# Replacements at a nanobody interface with a THUMP domain

This site asks a binder to handle two kinds of chemistry at once. Nonpolar alanine, methionine, leucine and valine side chains lie among lysines, glutamates and glutamines, so covering the greasy patches also means finding partners for polar groups or leaving them in water. The target is the THUMP domain of the probable tRNA sulfurtransferase from Ureaplasma parvum serovar 3, and the binder is a 119-residue nanobody.

Target sequence: KQIIDDLKEVYGIAFICIAYQVDKELSEIQLACKEFINDYEQTFKIEARRSDKSFKYNSMEIKQMCAAYLLQNSPLLKVDVHRPQLLINIEIKYDCAIVYGHK

Starting nanobody: EVQLVESGGGVVQPGGSLRLSCAASGFSISGFIMYWYRQAAGIERELIASILPRGTAHYVDSVKGRFTISRDNSENTMYLQMNSLRAEDTGLYYCAAFYYTDYGNARYWGQGTLVTVSS

Predicted starting complex, target first:
Amino acid sequence: KQIIDDLKEVYGIAFICIAYQVDKELSEIQLACKEFINDYEQTFKIEARRSDKSFKYNSMEIKQMCAAYLLQNSPLLKVDVHRPQLLINIEIKYDCAIVYGHK
Amino acid sequence: EVQLVESGGGVVQPGGSLRLSCAASGFSISGFIMYWYRQAAGIERELIASILPRGTAHYVDSVKGRFTISRDNSENTMYLQMNSLRAEDTGLYYCAAFYYTDYGNARYWGQGTLVTVSS
Repeated sequence: KQIIDDLKEVYGIAFICIAYQVDKELSEIQLACKEFINDYEQTFKIEARRSDKSFKYNSMEIKQMCAAYLLQNSPLLKVDVHRPQLLINIEIKYDCAIVYGHK
Repeated sequence: EVQLVESGGGVVQPGGSLRLSCAASGFSISGFIMYWYRQAAGIERELIASILPRGTAHYVDSVKGRFTISRDNSENTMYLQMNSLRAEDTGLYYCAAFYYTDYGNARYWGQGTLVTVSS
């Protein structure tokens, strides 16, 4: 966090976020999403897109399964698809998945 | 009025079978992920199985090979076939429905049906 705060003070950087690169397995993507969750009440939304269209799940299924996983494992979370406090992004690439979040 | 109503719970001996039903009214299950959860006394509610709108099913390890989740969209009902039941399967079984899109979301819960596995 301290490093992130210092980098934001450099002009020209719009935002900096932590990203996880994981294998293209649903369970690993779900666990990566959970890394952005805190132990206080907050709202979230999940966005998903696929460069690799051959992935087993489509973008809607990825969003649904990851949102359901987070709600199941984090009782203080709520969904807000219009004005989320936390936006989690999932990108399915050809050899990996990228999960990142920002507020 | 939106409702999910579970049925089929009861008392069964170890090794026995039960089939649970979750009937939905007030909405169509066809676009929802459907879930079965269970809650034993003194333990947090746990997800045990889920089924996608397109029929792909997922299970936790403790029930794989013994339980089968299925859905019948024309009857607006989800099922859980439970075989080879064990004492640790005892608990209150809930169905749930979850819908999440770019435009909105919904989450509905049933009231639960009790399953007791005892000799």

All structures and binding effects described here are computed predictions, not laboratory measurements. Numbering is sequential along each chain and follows no antibody scheme. Each candidate makes one replacement in the current lead, the best design so far, and is compared with it.

## 1. N105I

If N105I is made, binding is predicted to be better than that of the starting nanobody. In CDR3, both asparagine and isoleucine rest against target V79, but isoleucine offers a wholly nonpolar surface, which probably suits valine better. The gain comes even though binder T101 eases away from target M60. This candidate becomes the current lead.

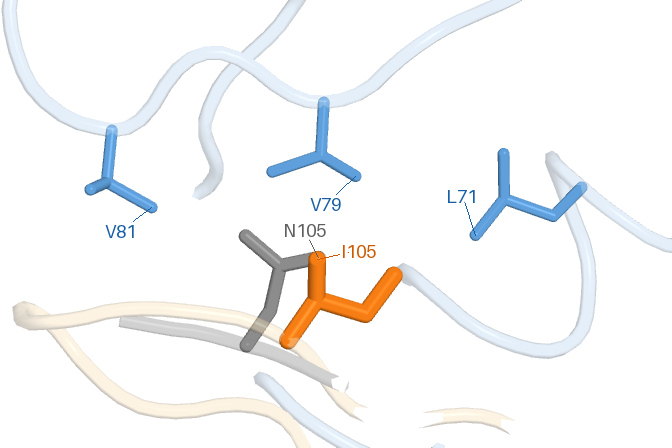
N105I is shown with the old side chain in gray, the new one in orange, and target L71, V79 and V81 in blue. Dashes in these pictures mark polar contacts in a single prediction; the text follows the consensus of the predictions, so the two can differ.

## 2. L52V

The L52V variant's predicted affinity is lower than that of the current lead. Leucine in CDR2 spans target Y57, E61 and M65, whereas the shorter valine misses M65. Hydrogen bonds also disappear between the binder's G31 backbone, Y37 and H58 and the target's Q64, Q72 and Y57, respectively. New packing of binder Y37 against target Q72, and binder T56 against target K56, apparently cannot compensate. L52 stays.

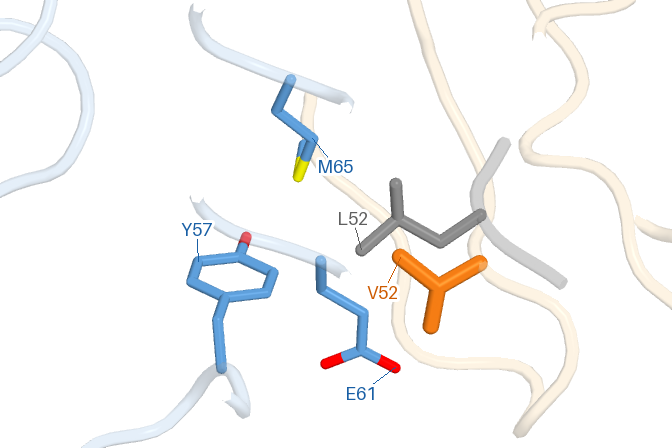
L52V is shown with target Y57, E61 and M65.

## 3. Y100E

Modeling suggests that Y100E greatly loosens binding relative to the current lead. This CDR3 tyrosine lies against target K63, Q64, A67 and V79 and hydrogen-bonds to the backbone of target I46. With glutamate, the nanobody cannot be placed reliably, so its new contacts are unknown. A charged group is plausibly a poor substitute for a ring in this partly nonpolar setting. Y100 is kept.

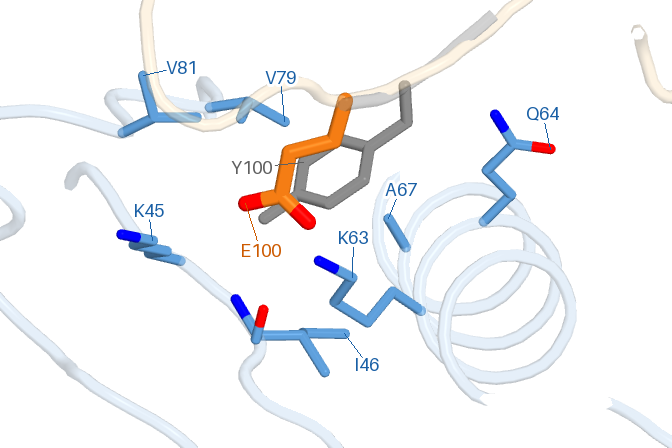
Y100E appears among target residues including I46, K63, Q64, A67 and V79.

## 4. F98L

In the model, F98L makes the binder less sticky toward the target than the current lead. The CDR3 phenylalanine covers a helical stretch of the target at Q64, A67, A68 and L71, while leucine reaches only A68. Hydrogen bonds from the binder's G31 backbone to target Q64 and from binder Y37 to target Q72 are also lost. Hydrophobicity seems insufficient without the ring's breadth, and F98 remains.

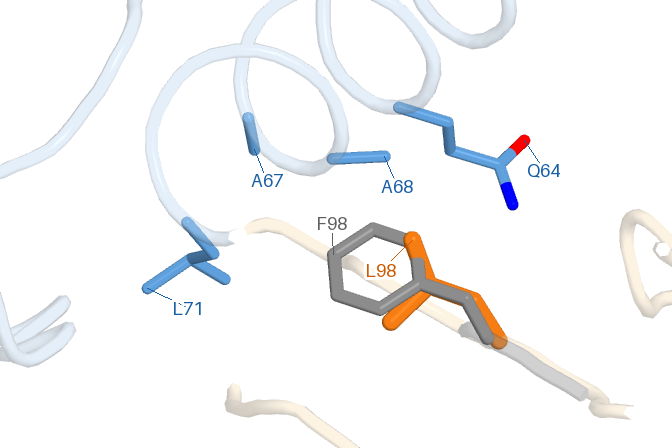
F98L is drawn beside target Q64, A67, A68 and L71.

## 5. D102S

D102S versus the current lead: far weaker predicted binding. The CDR3 aspartate forms a salt bridge with target K63 while sitting near the like charge of target E47. Neutral serine would remove both the attraction and the repulsion, and no trustworthy bound arrangement emerges for it. The salt bridge is presumably worth more than the repulsion costs. D102 is retained.

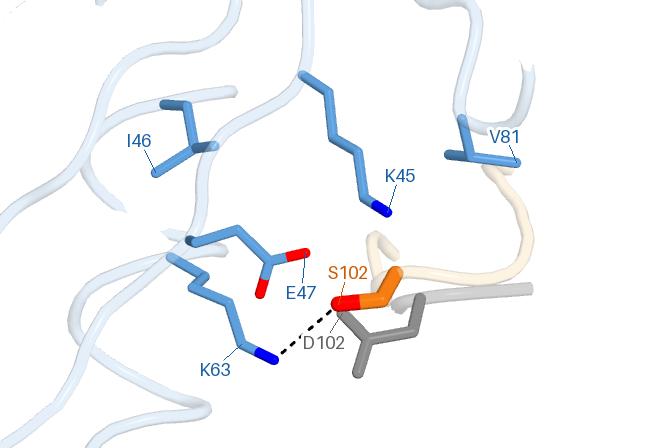
D102S is shown with target K45, I46, E47, K63 and V81.

## 6. L52W

If L52W is made, binding is expected to be much poorer than with the current lead. Leucine fits against target Y57, E61 and M65, but the tryptophan candidate has no dependable docking geometry. The large indole may crowd this spot. Together with the valine result, this suggests a narrow size preference, and the lead keeps leucine.

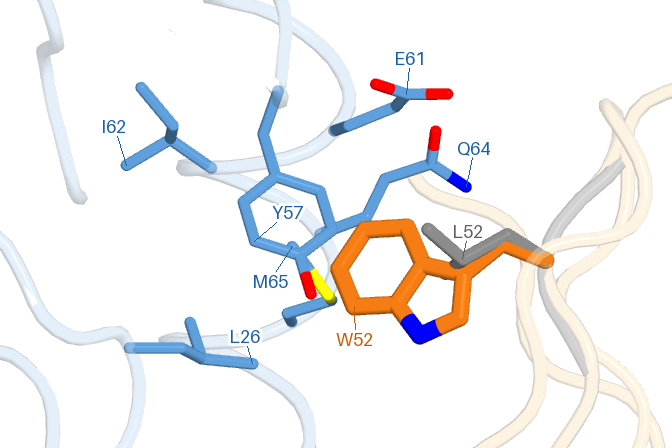
The L52W variant is laid onto the earlier design's pose, with target L26, Y57, E61, I62, Q64 and M65.

## 7. D102E

Compared with the current lead, the D102E variant has a lower computed affinity. Glutamate preserves the charge but adds a methylene, and the salt bridge gives way to glancing contact with target K63 and V81. The binder's G31 backbone also loses its hydrogen bond to target Q64. The penalty is milder than with serine, so charge probably helps, with aspartate's length placing it best. D102 stays.

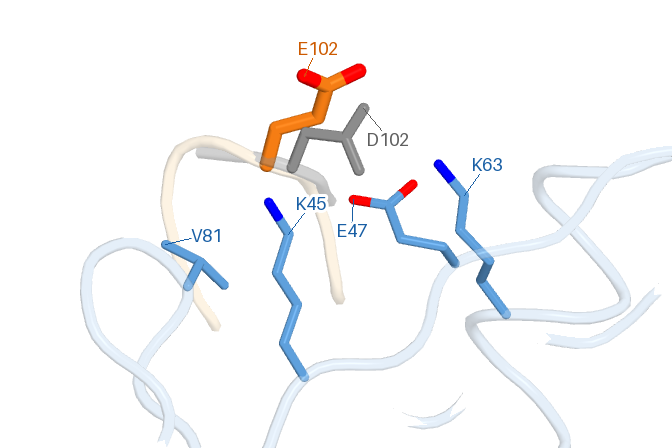
D102E appears with target K45, E47, K63 and V81.

## 8. Y100N

Modeling indicates that Y100N sharply loosens binding relative to the current lead. Asparagine is neutral and can form hydrogen bonds, but is probably too short to reach the target's I46 backbone or cover the surface that tyrosine does. The complex is too uncertain to assign new contacts. Unwanted charge alone therefore seems unlikely to explain the earlier glutamate result. Y100 remains.

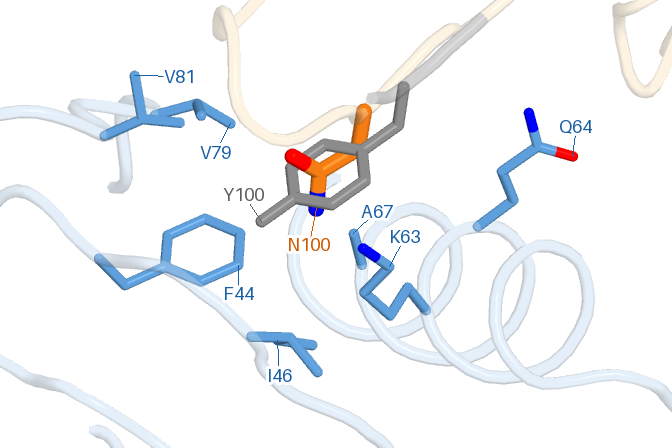
Y100N is shown with target F44, I46, K63, Q64, A67, V79 and V81.

## 9. Y35H

As modeled, Y35H leaves the binder with a weaker hold on the target than the current lead has. This CDR1 tyrosine only grazes target A68 and Q72, and histidine retains just the faint contact with A68. Such marginal contacts do not explain the loss. The replacement is not carried forward.

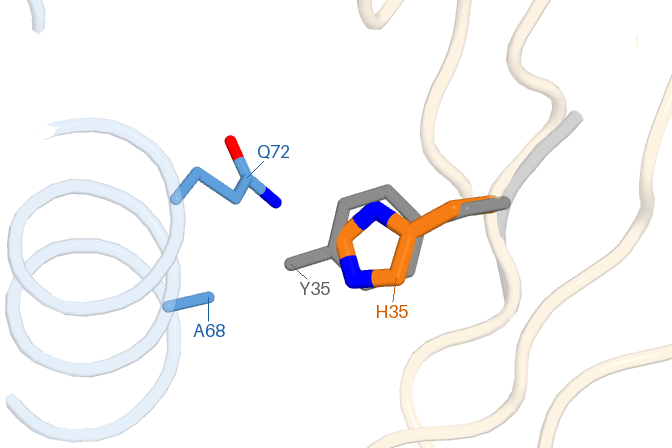
Y35H is drawn near target A68 and Q72.

## 10. T56I

T56I versus the current lead: far stronger predicted binding. Threonine in CDR2 hardly reaches target Y57, whereas isoleucine settles against it. Both side chains branch at the beta carbon, but isoleucine is longer and lacks the hydroxyl, which likely lets it bury more of the aromatic ring. This candidate becomes the current lead, carrying N105I and T56I.

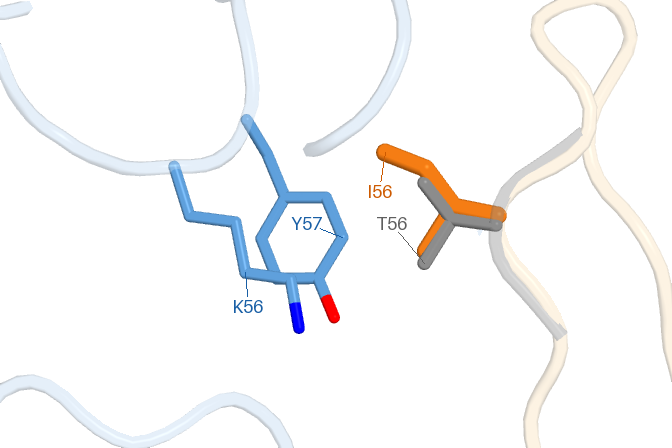
T56I is shown beside target K56 and Y57.

## 11. I105N

If I105N restores the starting residue, binding is predicted to be poorer than with the current lead. Either side chain contacts target V79, and binder Y100 gains contact with target V81 without offsetting the loss. The comparison agrees with the first candidate and suggests that the nonpolar preference persists with binder I56 present. I105 is kept.

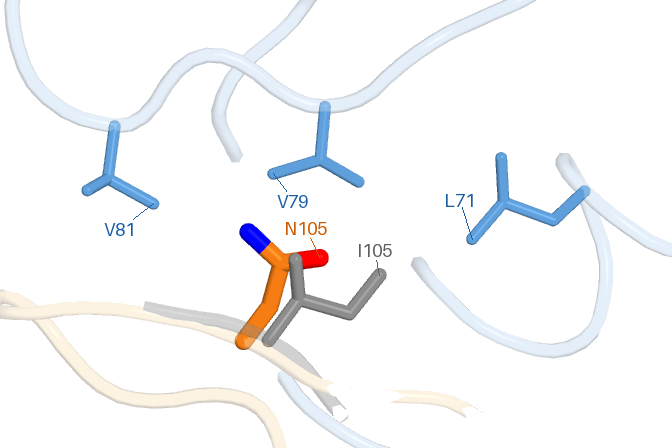
I105N appears with target L71, V79 and V81.

## 12. I33T

The I33T variant's modeled affinity falls below that of the current lead. Isoleucine in CDR1 leans on target Q64 and M65. Threonine trades that packing for a hydrogen bond to Q64, while binder Y100 again picks up target V81. A hydrogen bond that competes with water may be worth less than the nonpolar cover it replaces. I33 stays.

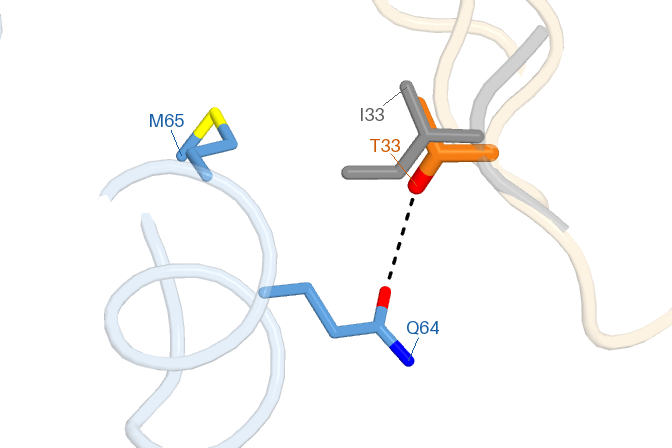
I33T is shown with target Q64 and M65.

## 13. G104W

The modeled complex suggests that G104W loosens binding relative to the current lead. Despite its bulk, tryptophan only brushes target V81, just as the CDR3 glycine does. Elsewhere, binder Y100 gains contact with target V81 and binder H58 loses contact with target L26. The loop may need glycine's backbone freedom, though the contacts leave the cause open. G104 is retained.

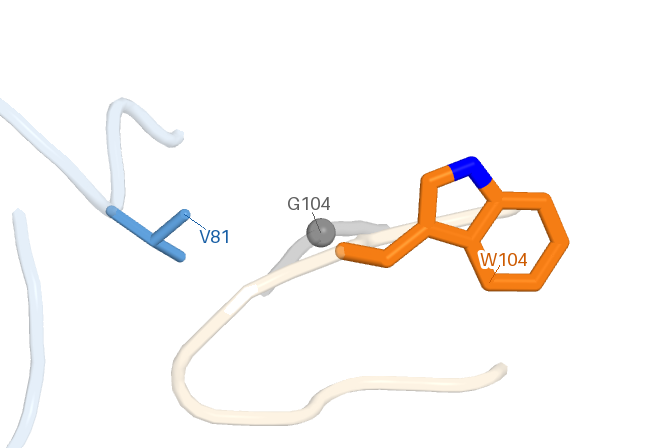
G104W is drawn next to target V81.

## 14. I56A

In the prediction, I56A renders the binder far less sticky toward the target than the current lead. Alanine gives up isoleucine's contact with target Y57 and makes no lasting contact of its own, and binder H58 parts from target L26. Since threonine also does much worse than isoleucine, this position seems to need nonpolar reach. I56 remains.

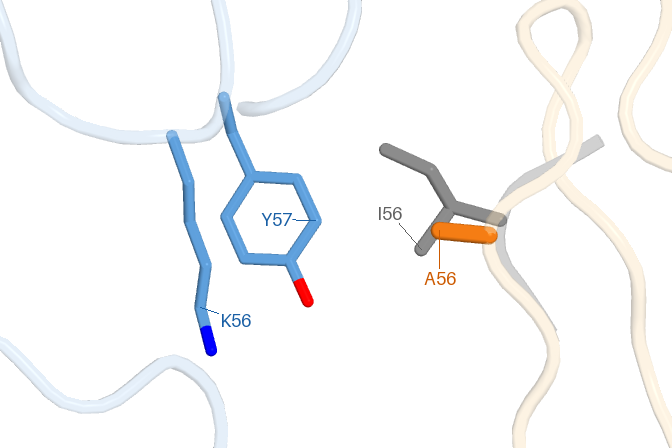
I56A is shown with target K56 and Y57.

## 15. T101D

T101D versus the current lead: stronger predicted binding. The CDR3 threonine skims target M60 and V81, while aspartate sits firmly against M60. The closer fit may contribute, but a carboxylate is not an obvious partner for methionine and no new salt bridge appears, so the explanation is incomplete. T101D joins N105I and T56I in the current lead.

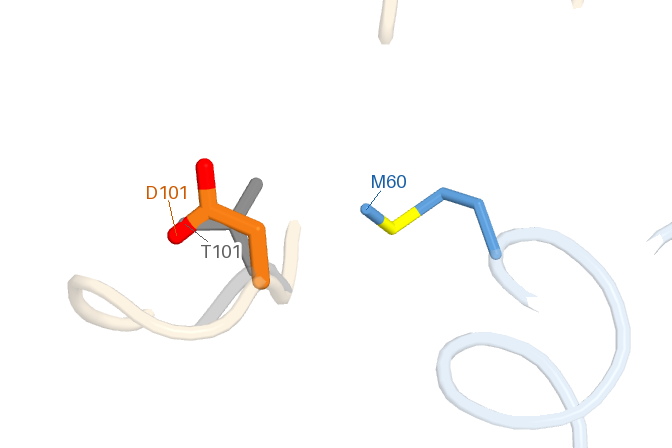
T101D appears beside target M60.

## 16. Y100T

If Y100T is made, binding is expected to be far poorer than with the current lead. Threonine stays against target Q64 and gains a backbone hydrogen bond with it, but loses tyrosine's bond to the target's I46 backbone and its contacts with K63, A67 and V79. A new salt bridge between binder D102 and target K45 does not rescue the candidate. Tyrosine's size and reach again appear important, and it stays.

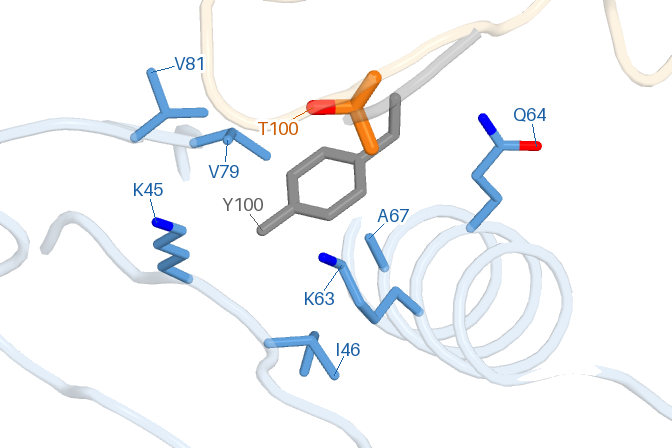
Y100T is shown with target K45, I46, K63, Q64, A67, V79 and V81.

## 17. F98Y

The F98Y variant's computed affinity is much lower than that of the current lead. The ring still meets target Q64, A68 and L71 and gains a hydrogen bond to the A68 backbone, but contact with target A67 is lost. Burying the hydroxyl may be costly or may shift the ring, although these modest changes do not fully explain so large a drop. F98 is kept.

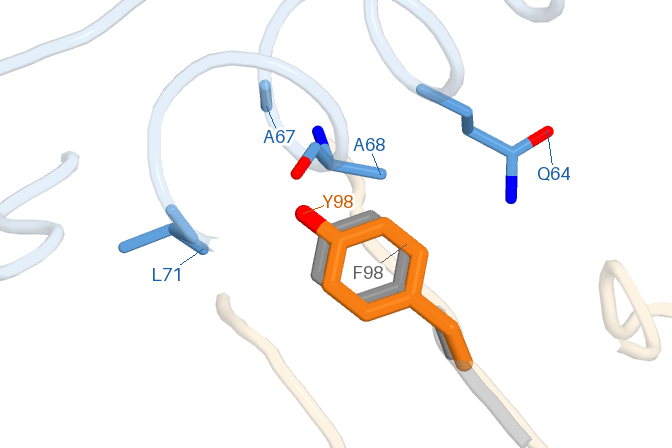
F98Y is drawn with target Q64, A67, A68 and L71.

## The final design and what the target favors

The best design overall carries T56I, T101D and N105I. It is predicted to bind far better than the starting nanobody, and its interface is modeled with confidence.

Final nanobody: EVQLVESGGGVVQPGGSLRLSCAASGFSISGFIMYWYRQAAGIERELIASILPRGIAHYVDSVKGRFTISRDNSENTMYLQMNSLRAEDTGLYYCAAFYYDDYGIARYWGQGTLVTVSS

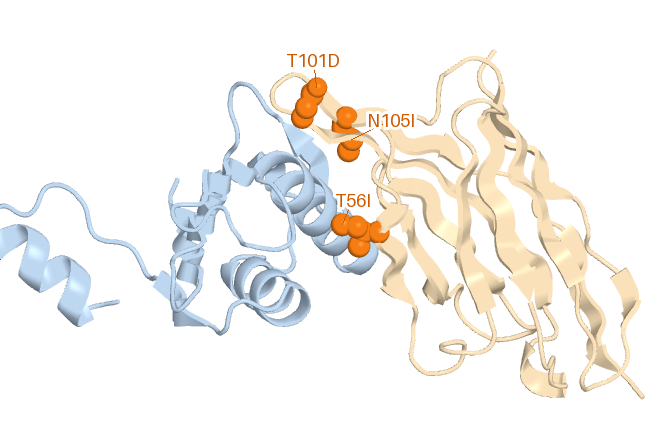
The final complex shows the target in pale blue and the binder in pale orange, with the side chains changed by T56I, T101D and N105I as orange spheres.

The predictions favor an aromatic core in the binder's CDR3. Phenylalanine at 98 covers the target helix around A67, A68 and L71, and tyrosine at 100 bridges from that helix to target V79 and the I46 backbone. Beside them, aspartate at 102 pairs with target K63. Aspartate is preferred to threonine at 101, against target M60, and isoleucine to asparagine at 105, against target V79.

Outside CDR3, the predictions favor aliphatic side chains of matching size: isoleucine at 33 against target Q64 and M65, leucine at 52 across target Y57, E61 and M65, and isoleucine at 56 against target K56 and Y57. Binder Y37, R54 and H58 add polar links to target Q72, E61 and Y57, respectively, and binder R107 lies against target L71, though no candidate tests those binder positions.

The predictions disfavor shrinking the aromatic anchors, adding a hydroxyl at 98, neutralizing or lengthening the acid at 102, and shortening the aliphatic side chains at 33, 52 or 56. They also disfavor tryptophan at 52 or 104 and histidine at 35. In these models, a new hydrogen bond does not repay the loss of well-fitted nonpolar contact.